The target is a DUF4440 domain-containing protein from Halioglobus sp.

Target sequence: MDQSHHKVLESQERELVSPDSRKNRSRIAELLADNFEEYGSSGKVFRKSDVLASLGSSVNYSLTDFSFRDIAKGITLVKYRSQTEGQVALRSSIWVQSEGNWRLLHHQATVVPHAT

Starting antibody Fv, with VH and VL each numbered sequentially: VH: EVHLLESGGNLVQPGGSLRLSCAASGFTFSDYLMSWVRQAPGKGLEWVSGVTSTGNYIDYADAVKGRFTITRDNSKNTLYLQMNSLRAEDTAIYYCAKSLGESDPFAFGSWGQGTLVTVSS VL: DIQMTQSPSSLSASVGDRVTITCQASQDINNYLAWYQQKPGKAPELRIYDASKLHTGVPSRFSGSGSGTDFTFTISSLQPEDIATYYCQQDNTHPLTFGPGTKVDIK

A model of the two together, with the target as the first chain:
Amino acid sequence: MDQSHHKVLESQERELVSPDSRKNRSRIAELLADNFEEYGSSGKVFRKSDVLASLGSSVNYSLTDFSFRDIAKGITLVKYRSQTEGQVALRSSIWVQSEGNWRLLHHQATVVPHAT
Amino acid sequence: EVHLLESGGNLVQPGGSLRLSCAASGFTFSDYLMSWVRQAPGKGLEWVSGVTSTGNYIDYADAVKGRFTITRDNSKNTLYLQMNSLRAEDTAIYYCAKSLGESDPFAFGSWGQGTLVTVSS
Amino acid sequence: DIQMTQSPSSLSASVGDRVTITCQASQDINNYLAWYQQKPGKAPELRIYDASKLHTGVPSRFSGSGSGTDFTFTISSLQPEDIATYYCQQDNTHPLTFGPGTKVDIK
């Protein structure tokens, strides 16, 4: 069973949030499908141009607990946990492959409530 | 056919206000970043402001920050520019510009014919 | 802000001549540069984006090259309808900024 694409997808998820990688707009644009959408933790819907407009800001993410489900050939669900200062979220992504390249089609974040 | 029609340009006194509109047709307006670009008489082009397709991100040239407000109404296919505290140096033709798309949002493939704003005593 | 400069400020050439315009950015903008043509009394029109990509419908006599801080726009064989002012625009860093323009005339 070849799962080498799972390592590629984890690396690409980390690229999308890395401050250094976000300095390369062309690369970030390659990682996103043209019809990319995100349901963000705030309840807002973001599209590809929103991501490209936001690259000048950075947040340090710790990404853990990656899991993968190959839904079909060239379609993989990626799930993981993110942590920033003051927020934990559960995240899911749908990646689609076209001509050997994996592009993010959809991302969703669900905020984990604080324990007081 | 992409069509952008600006309106609302007028003669106003310094300190006055104007609201520009750009009516869009021939494309799915809500799929594109939109911008205002101005050109003073006999001068070059100056980017004024832009707003992403969703409206989530907005930016302004330093010369207009705090005085101008860009908005969009995706249900009416219309881009707006509210201009307050107008100054003589705001005198220009104001163009509405449509981005190439979500992958190239900061290059402008379609432009209106512009609307003239004159700020003079 | 990123300042853009252009050279020359104006030029005259004969029909059929090769015309070259340069654009310089005050800091590295990768390949995030566009070229616009503006004919007298008209709105600007996009010719080149991402430094070298031809916009749809633009004649192949137009080309662009460069990366980093130095960029070149070329018309391989000048035509009468190419009389215009040409502007470069960086889109690497907000605010977006234009060069001052290069006026191209026919001798």
């Amino acid at each position: 069973m070849d799962q080498s694409h799972h390592k590629v997808l984890e690396s690409q998820e980390r690229e999308l949030v890395s401050p250094d990688s976000r300095k390369n707009r062309s690369r970030i644009a390659e990682l996103l499908a043209d019809n990319f959408e995100e349901y963000g933790s705030s309840g807002k819907v973001f599209r590809k141009s929103d991501v490209l407009a936001s690259l000048g800001s950075s947040v340090n993410y710790s990404l853990t607990d990656f899991s993968f489900r190959d839904i079909a050939k060239g379609i993989t669900l990626v799930k993981y946990r993110s942590q920033t200062e003051g927020q934990v979220a559960l995240r899911s992504s749908i990646w689609v492959q076209s001509e050997g390249n994996w592009r993010l089609l959809h991302h969703q974040a669900t905020v984990v409530p604080h324990a007081t | 056919e992409v069509h952008l029609l600006e309106s609302g340009g007028n003669l106003v006194q310094p300190g006055g206000s104007l609201r520009l509109s750009c009516a869009a047709s021939g494309f799915t307006f809500s799929d594109y970043l939109m911008s205002w670009v101005r050109q003073a008489p006999g001068k070059g082009l100056e980017w004024v402001s832009g707003v992403t397709s969703t409206g989530n991100y907005i930016d302004y040239a330093d010369a207009v920050k705090g005085r101008f407000t860009i908005t969009r109404d995706n249900s009416k296919n219309t881009l707006y520019l509210q201009m307050n505290s107008l100054r003589a140096e705001d005198t220009a033709i104001y163009y509405c510009a449509k981005s190439l798309g979500e992958s190239d949002p900061f290059a402008f493939g379609s432009w209106g014919q512009g609307t003239l704003v004159t700020v003079s005593s | 802000d990123i300042q853009m400069t252009q050279s020359p400020s104006s030029l005259s050439a004969s029909v059929g001549d090769r015309v070259t315009i340069t654009c310089q950015a005050s800091q590295d903008i990768n390949n995030y540069l566009a070229w616009y043509q503006q004919k007298p009394g008209k709105a600007p029109e996009l010719r080149i984006y991402d430094a070298s990509k031809l916009h749809t419908g633009v004649p192949s006599r137009f080309s662009g090259s460069g990366s980093g801080t130095d960029f070149t726009f070329t018309i391989s064989s000048l035509q009468p309808e190419d009389i215009a002012t040409y502007y470069c625009q960086q889109d690497n860093t907000h605010p977006l900024t234009f060069g001052p323009g290069t006026k191209v005339d026919i001798k």

All structures and outcomes here are computed predictions, and none has been tested experimentally.

## Step 1: VH L33V and VH D104E

With VH L33V and VH D104E, the design scores above the starting sequence and becomes the parent sequence. Neither original residue has a steady contact with the target. The shorter valine in CDR-H1 just grazes target S49, while the glutamate in CDR-H3 stays out of contact. So small a change at the interface does not explain the gain, and neither substitution can be credited alone.

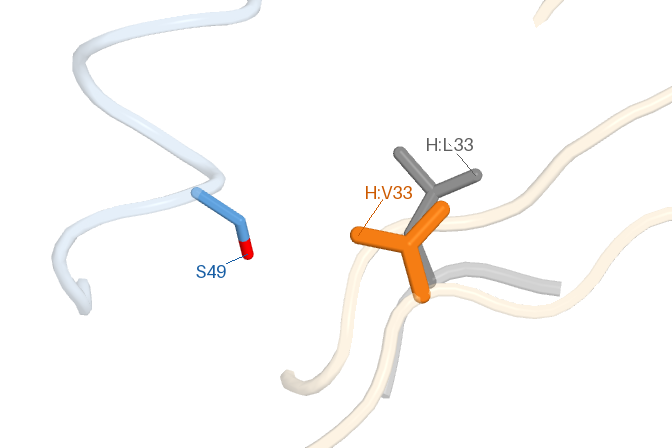
VH L33V beside target S49, with the old side chain in gray, the new one in orange and the target in blue. The close-ups each come from a single predicted structure, whose polar contacts are dashed; some don't hold up in repeat predictions, and the text doesn't count them.

## Step 2: VH N56M and VH S103D

Combining VH N56M with VH S103D scores far below the parent sequence, and no reliable pose emerges. In the parent, VH N56 of CDR-H2 hydrogen-bonds to target D50 and the backbone of V45, and lies against F46 and D50. VH S103 of CDR-H3 hydrogen-bonds to target D34 and K48. Methionine lacks the amide's hydrogen-bonding groups, and aspartate would bring a negative charge up to target D34. Either could account for the drop.

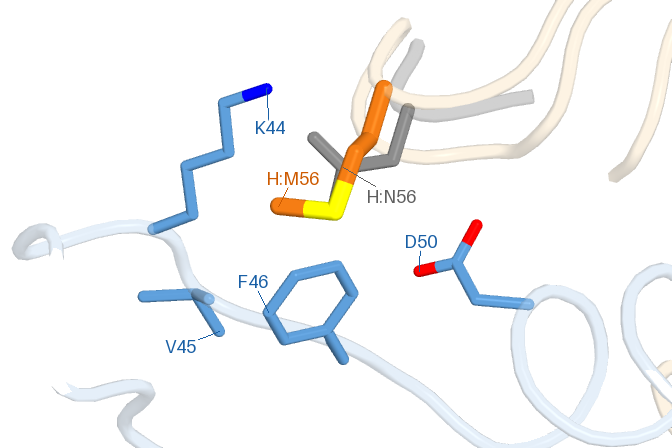
VH N56M, laid onto the parent's pose, with target K44, V45, F46 and D50.

## Step 3: VL Y32S

VL Y32S scores above the parent sequence and is carried forward. The CDR-L1 tyrosine rests on target R25 and hydrogen-bonds to S26, including its backbone, whereas serine only brushes S26. Elsewhere, VH E102 shifts its packing from target K48 to R47, VH S103 settles against K48, and VH F106 gains contact with L52. My inference is that removing the bulky ring lets CDR-H3 seat better, which outweighs the contacts given up.

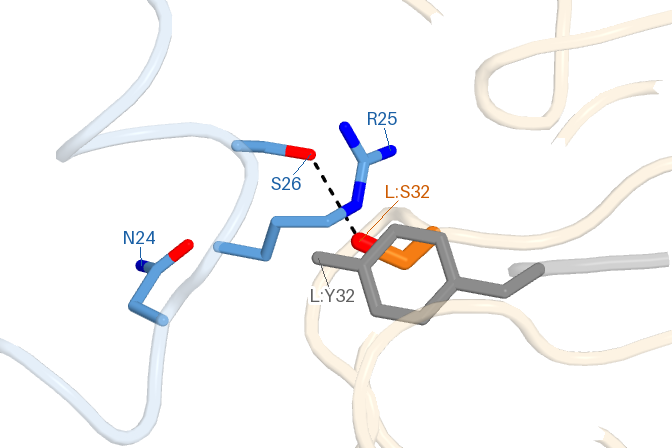
VL Y32S with target N24, R25 and S26.

## Step 4: VH P105T and VL S32N

The pair VH P105T and VL S32N scores far below the parent sequence, leaving no dependable model of the complex. VH P105 normally sits against target S49 and L52 on a helix, and VL S32 lightly touches target S26. Threonine removes the ring that restrains the CDR-H3 backbone, while asparagine puts some bulk back into CDR-L1. This step cannot separate the two effects.

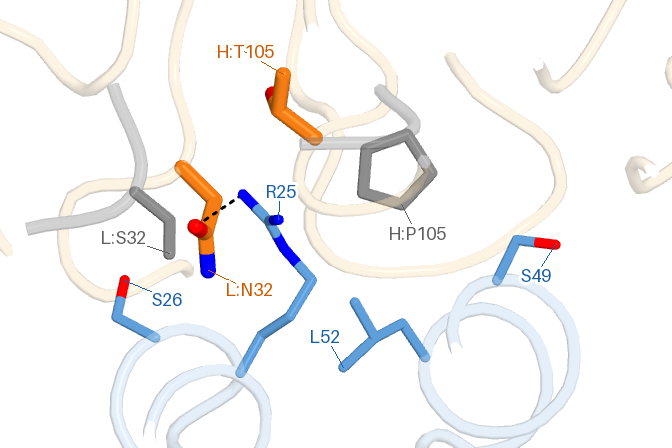
VL S32N and VH P105T with target R25, S26, S49 and L52.

## Step 5: VH P105L

On its own, VH P105L also scores far below the parent sequence. Leucine keeps no steady contact where proline meets target S49 and L52. VH E102 also loses its packing on target R47 and its hydrogen bonds to the backbone of K48 and S49. New contacts from VH T52 and VH S53 to target S49 do not compensate. Since leucine is amply hydrophobic, proline probably matters for its compact shape and its hold on the loop, which would fit the threonine result too.

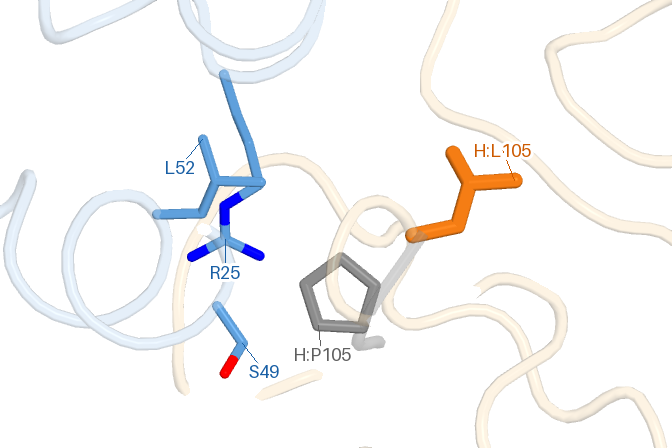
VH P105L with target R25, S49 and L52.

## Step 6: VH T54K

Substituting VH T54K gives a design that scores far below the parent sequence and cannot be placed on the target with confidence. The CDR-H2 threonine nestles against target R47 and D50 and hydrogen-bonds to D50. Lysine could in principle pair with that aspartate, but it is probably too long for the site and would put a positive charge beside target R47.

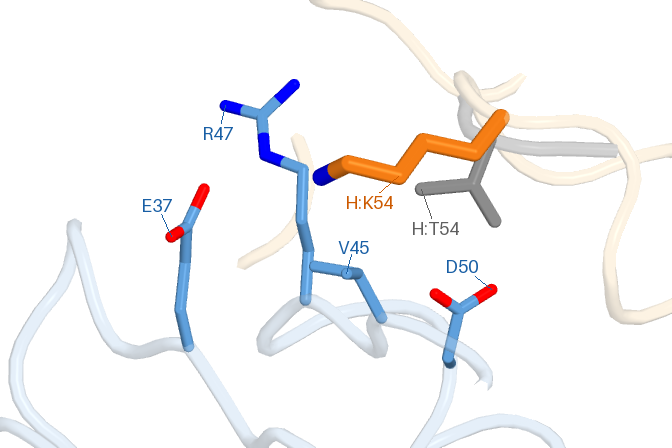
VH T54K, superimposed on the parent's pose, with target E37, V45, R47 and D50.

## Step 7: VL N30H and VL D50Q

Together, VL N30H and VL D50Q score above the parent sequence, and both are kept. In CDR-L1, histidine retains the asparagine's packing on target N24 but not its hydrogen bond. In CDR-L2, the aspartate has no steady contact, while the longer, neutral glutamine just reaches target S26. The ring may offer N24 a broader surface, or losing the charge may help, but the contacts do not settle which.

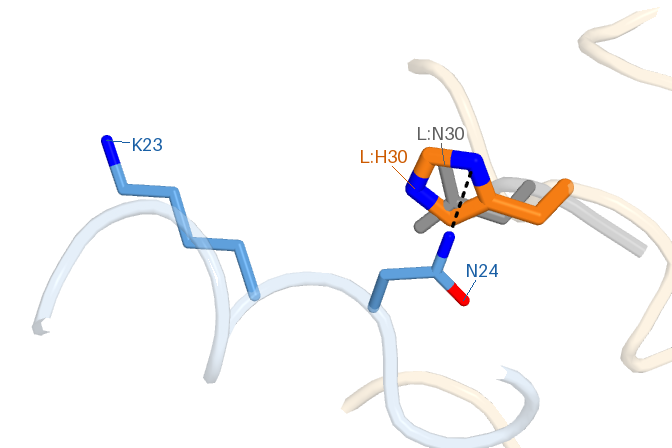
VL N30H with target K23 and N24.

## Step 8: VH Y57I and VL D91S

A design with VH Y57I and VL D91S scores level with the parent sequence, which stays in place. The CDR-H2 tyrosine spans target F46, D50, A53 and S54. Isoleucine covers only D50 and A53, and neighbouring VH N56 stops packing on target D50. In CDR-L3, VL residue 91 hydrogen-bonds to target R25 through its own backbone, so serine can keep that bond just as aspartate does.

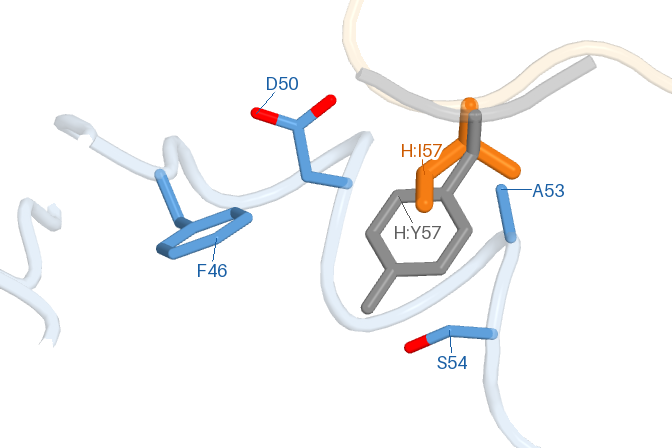
VH Y57I with target F46, D50, A53 and S54.

## Step 9: VH V33A

VH V33A scores about the same as the parent sequence and is not adopted. Alanine loses the valine's faint contact with target S49, and VH T52 now packs there instead. This position seems to contribute little directly, at least among small side chains.

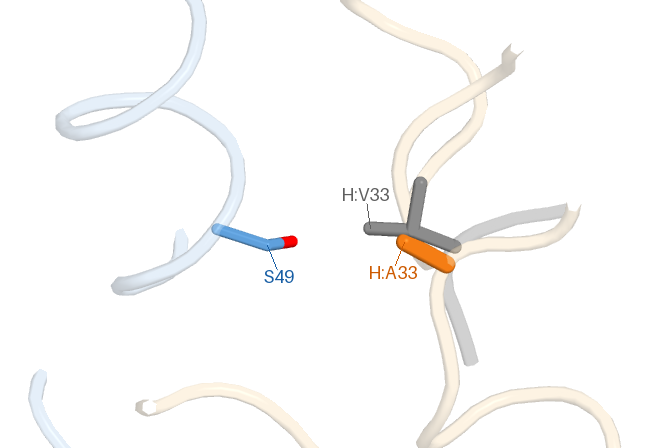
VH V33A beside target S49.

## Step 10: VH Y57N

With VH Y57N, the design scores neither above nor below the parent sequence, so tyrosine stays. Like isoleucine, asparagine holds on to target D50 and A53 and lets go of F46 and S54. VH N56 also loses its hydrogen bond and packing with target D50. A polar and a hydrophobic replacement are both tolerated, which suggests that the aromatic ring is dispensable despite its wide footprint.

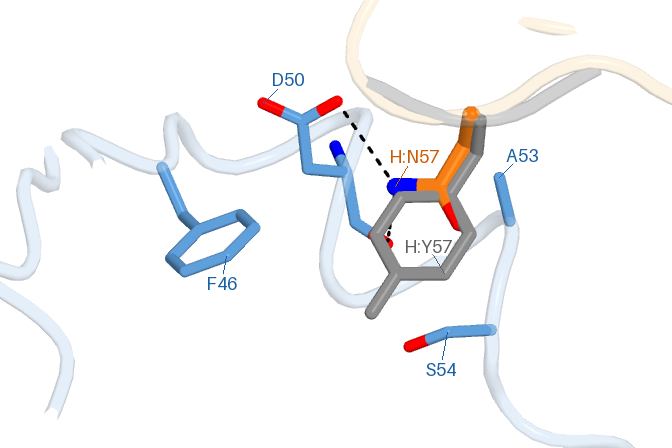
VH Y57N with target F46, D50, A53 and S54.

## Step 11: VH E102T and VL S32T

Pairing VH E102T with VL S32T scores below the parent sequence. The CDR-H3 glutamate lies against target R47 and S49, and hydrogen-bonds to S49 and to the backbone of K48 and S49. A carboxylate is well suited to the exposed amides at the start of a helix. Threonine only skims target D34, K48 and L52, and VH S103 stops packing on K48. VL T32 makes firmer contact with target S26, so the lost glutamate bonds are the likelier cause, though that is not isolated.

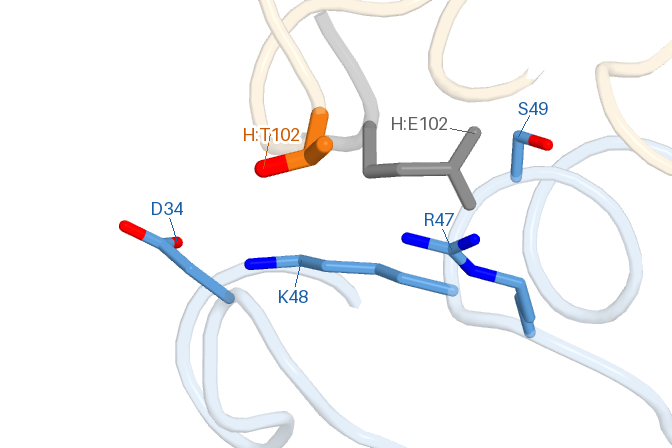
VH E102T with target D34, R47, K48 and S49.

## Step 12: VH S30N and VH D31A

Making VH S30N and VH D31A leaves the design scoring on a par with the parent sequence, and neither is retained. Both lie in CDR-H1, facing target R47. Alanine trades the aspartate's salt bridge for a glancing contact, while VH residue 30 goes from a light touch to a hydrogen bond through its backbone. Either the salt bridge is worth little or the new bond offsets it.

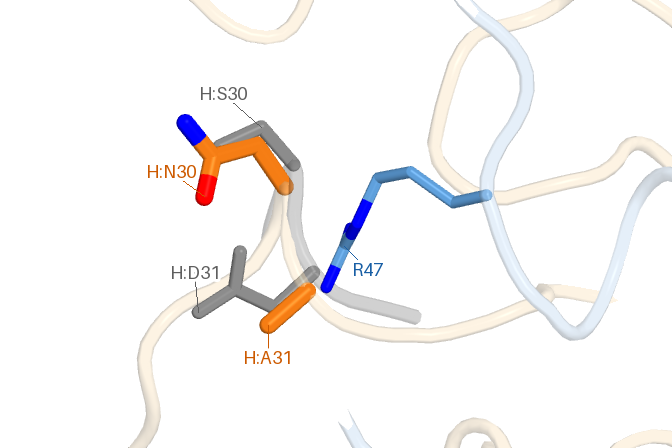
VH D31A and VH S30N with target R47.

## Step 13: VH F106W and VL H30Q

The variant carrying VH F106W and VL H30Q scores far below the parent sequence. The CDR-H3 phenylalanine packs against target R25, L52 and A53, bridging two helices, but tryptophan only grazes R25 and A53. VL Q30 still rests on target N24. In CDR-L3, VL N92 loses its hydrogen bonds to the backbone of target K23 and R25, and VL H94 loses its bond to R25. VH T52 gains packing on target S49. The larger ring plausibly fits badly and displaces CDR-L3, although the glutamine may contribute.

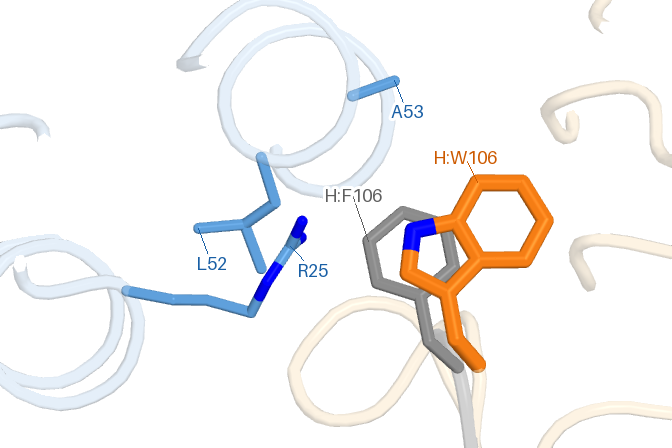
VH F106W with target R25, L52 and A53.

## Step 14: VH F106L and VL D91L

VH F106L with VL D91L scores well below the parent sequence, a large drop. VH L106 keeps target R25 but no longer reaches L52 or A53, while VL L91 preserves the backbone hydrogen bond to R25. VH N56 loses its hold on target D50, and VH S103 its bond to target D34, where VH E102 now packs. Taken with the tryptophan result, this suggests a site sized for phenylalanine, though neither replacement is tested alone.

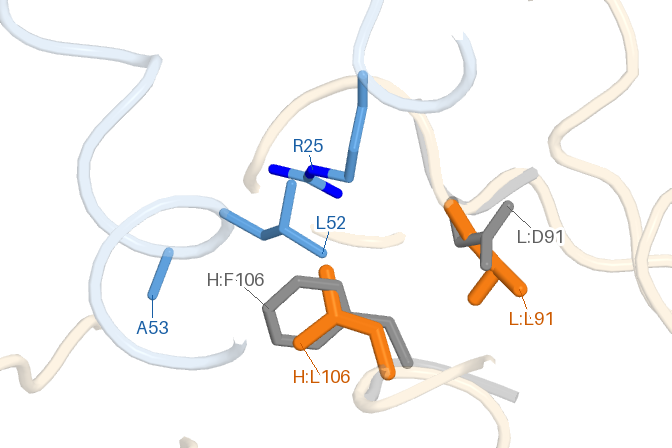
VH F106L and VL D91L with target R25, L52 and A53.

## Step 15: VH E102T and VL H94Y

When VH E102T is joined by VL H94Y, the design scores far below the parent sequence. Threonine again gives up the glutamate's contacts with target R47, K48 and S49, this time packing on and hydrogen-bonding to D34. VH S103 loses its own bond to target D34, and VH P105 slips off target S49. In CDR-L3, tyrosine drops the histidine's hydrogen bond to target R25 and only brushes A53. The fall is steeper than in step 11, hinting that VL H94 matters too.

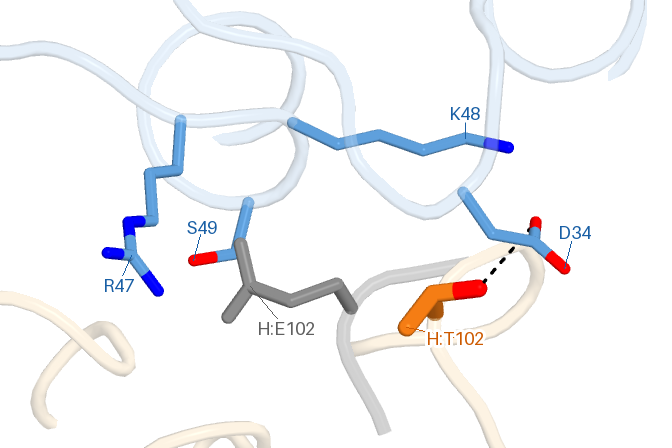
VH E102T with target D34, R47, K48 and S49.

## Step 16: VH T52R and VL N92S

Introducing VH T52R and VL N92S yields a design that scores far below the parent sequence, with no trustworthy pose. VH T52 in CDR-H2 lies against target D50 and hydrogen-bonds to it, while VL N92 in CDR-L3 bonds to the backbone of target K23 and R25. Arginine may be too large for the threonine's place, echoing the lysine in step 6, and serine may be too short to reach that backbone. Their shares of the loss are unknown.

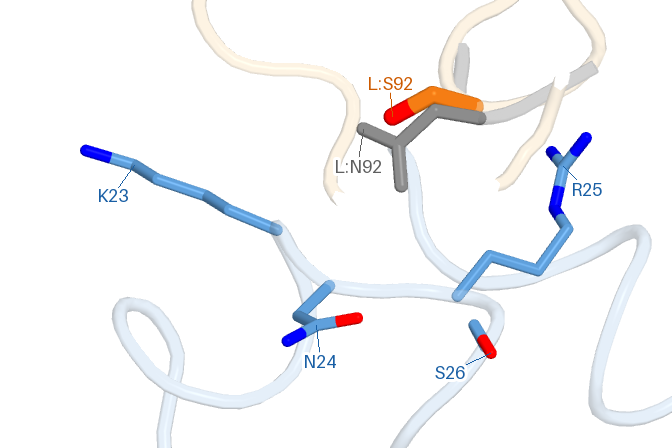
VL N92S, overlaid on the parent's pose, with target K23, N24, R25 and S26.

## Step 17: VL H30G and VL Q50D

VL H30G plus VL Q50D scores below the parent sequence and is set aside. Glycine has no side chain to lay against target N24, and the restored aspartate loses the glutamine's light contact with target S26. This mirrors step 7 and suggests that these peripheral positions count, without showing which counts more.

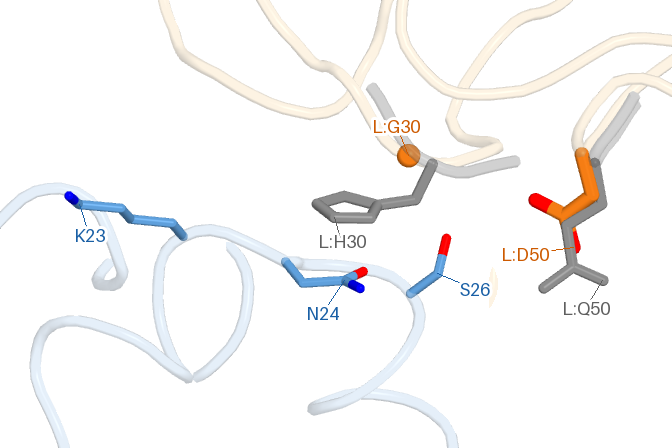
VL H30G and VL Q50D with target K23, N24 and S26.

## The resulting design

The best design is the one from step 7, carrying VH L33V, VH D104E, VL N30H, VL Y32S and VL D50Q. It scores far above the starting sequence, and its interface is predicted with confidence.

Final sequence: VH: EVHLLESGGNLVQPGGSLRLSCAASGFTFSDYVMSWVRQAPGKGLEWVSGVTSTGNYIDYADAVKGRFTITRDNSKNTLYLQMNSLRAEDTAIYYCAKSLGESEPFAFGSWGQGTLVTVSS VL: DIQMTQSPSSLSASVGDRVTITCQASQDIHNSLAWYQQKPGKAPELRIYQASKLHTGVPSRFSGSGSGTDFTFTISSLQPEDIATYYCQQDNTHPLTFGPGTKVDIK

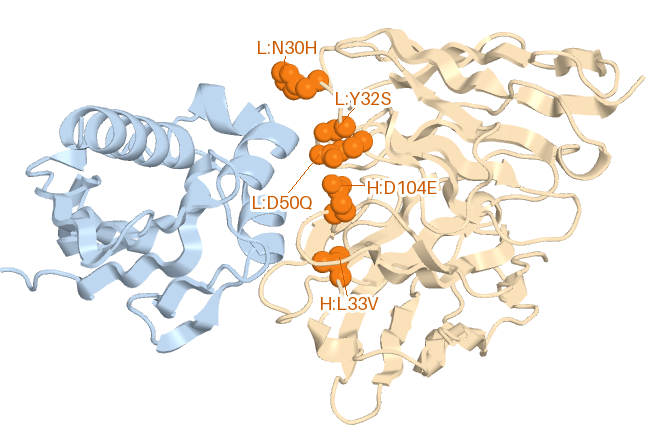
The whole final complex, with the target in pale blue, the antibody in pale orange and the side chains that differ from the start as orange spheres.

## What the target wants

Around target D50, the predictions favor short hydrogen-bonding side chains: VH T52, T54 and N56. Along target R47 to A53, they favor an intact CDR-H3. VH E102 accepts hydrogen bonds from the target backbone, VH S103 offers a hydroxyl to target D34 and K48, and VH P105 gives a compact, rigid contact with target S49 and L52. VH F106 supplies a medium-sized aromatic ring between target R25, L52 and A53. The evidence is most direct for VH T54 and P105, each changed alone.

At target K23 to S26, the models prefer polar partners at VL N92 and H94, a small residue at VL 32, and the pairing of VL H30 with VL Q50. VH 57 and VH 33 tolerate some variation, as VH 30 and 31 do when changed together.

The predictions argue against long basic side chains near target D50, against replacing the CDR-H3 proline or glutamate, and against resizing the phenylalanine. The gains come from the edges of the interface, with its core residues left as they are.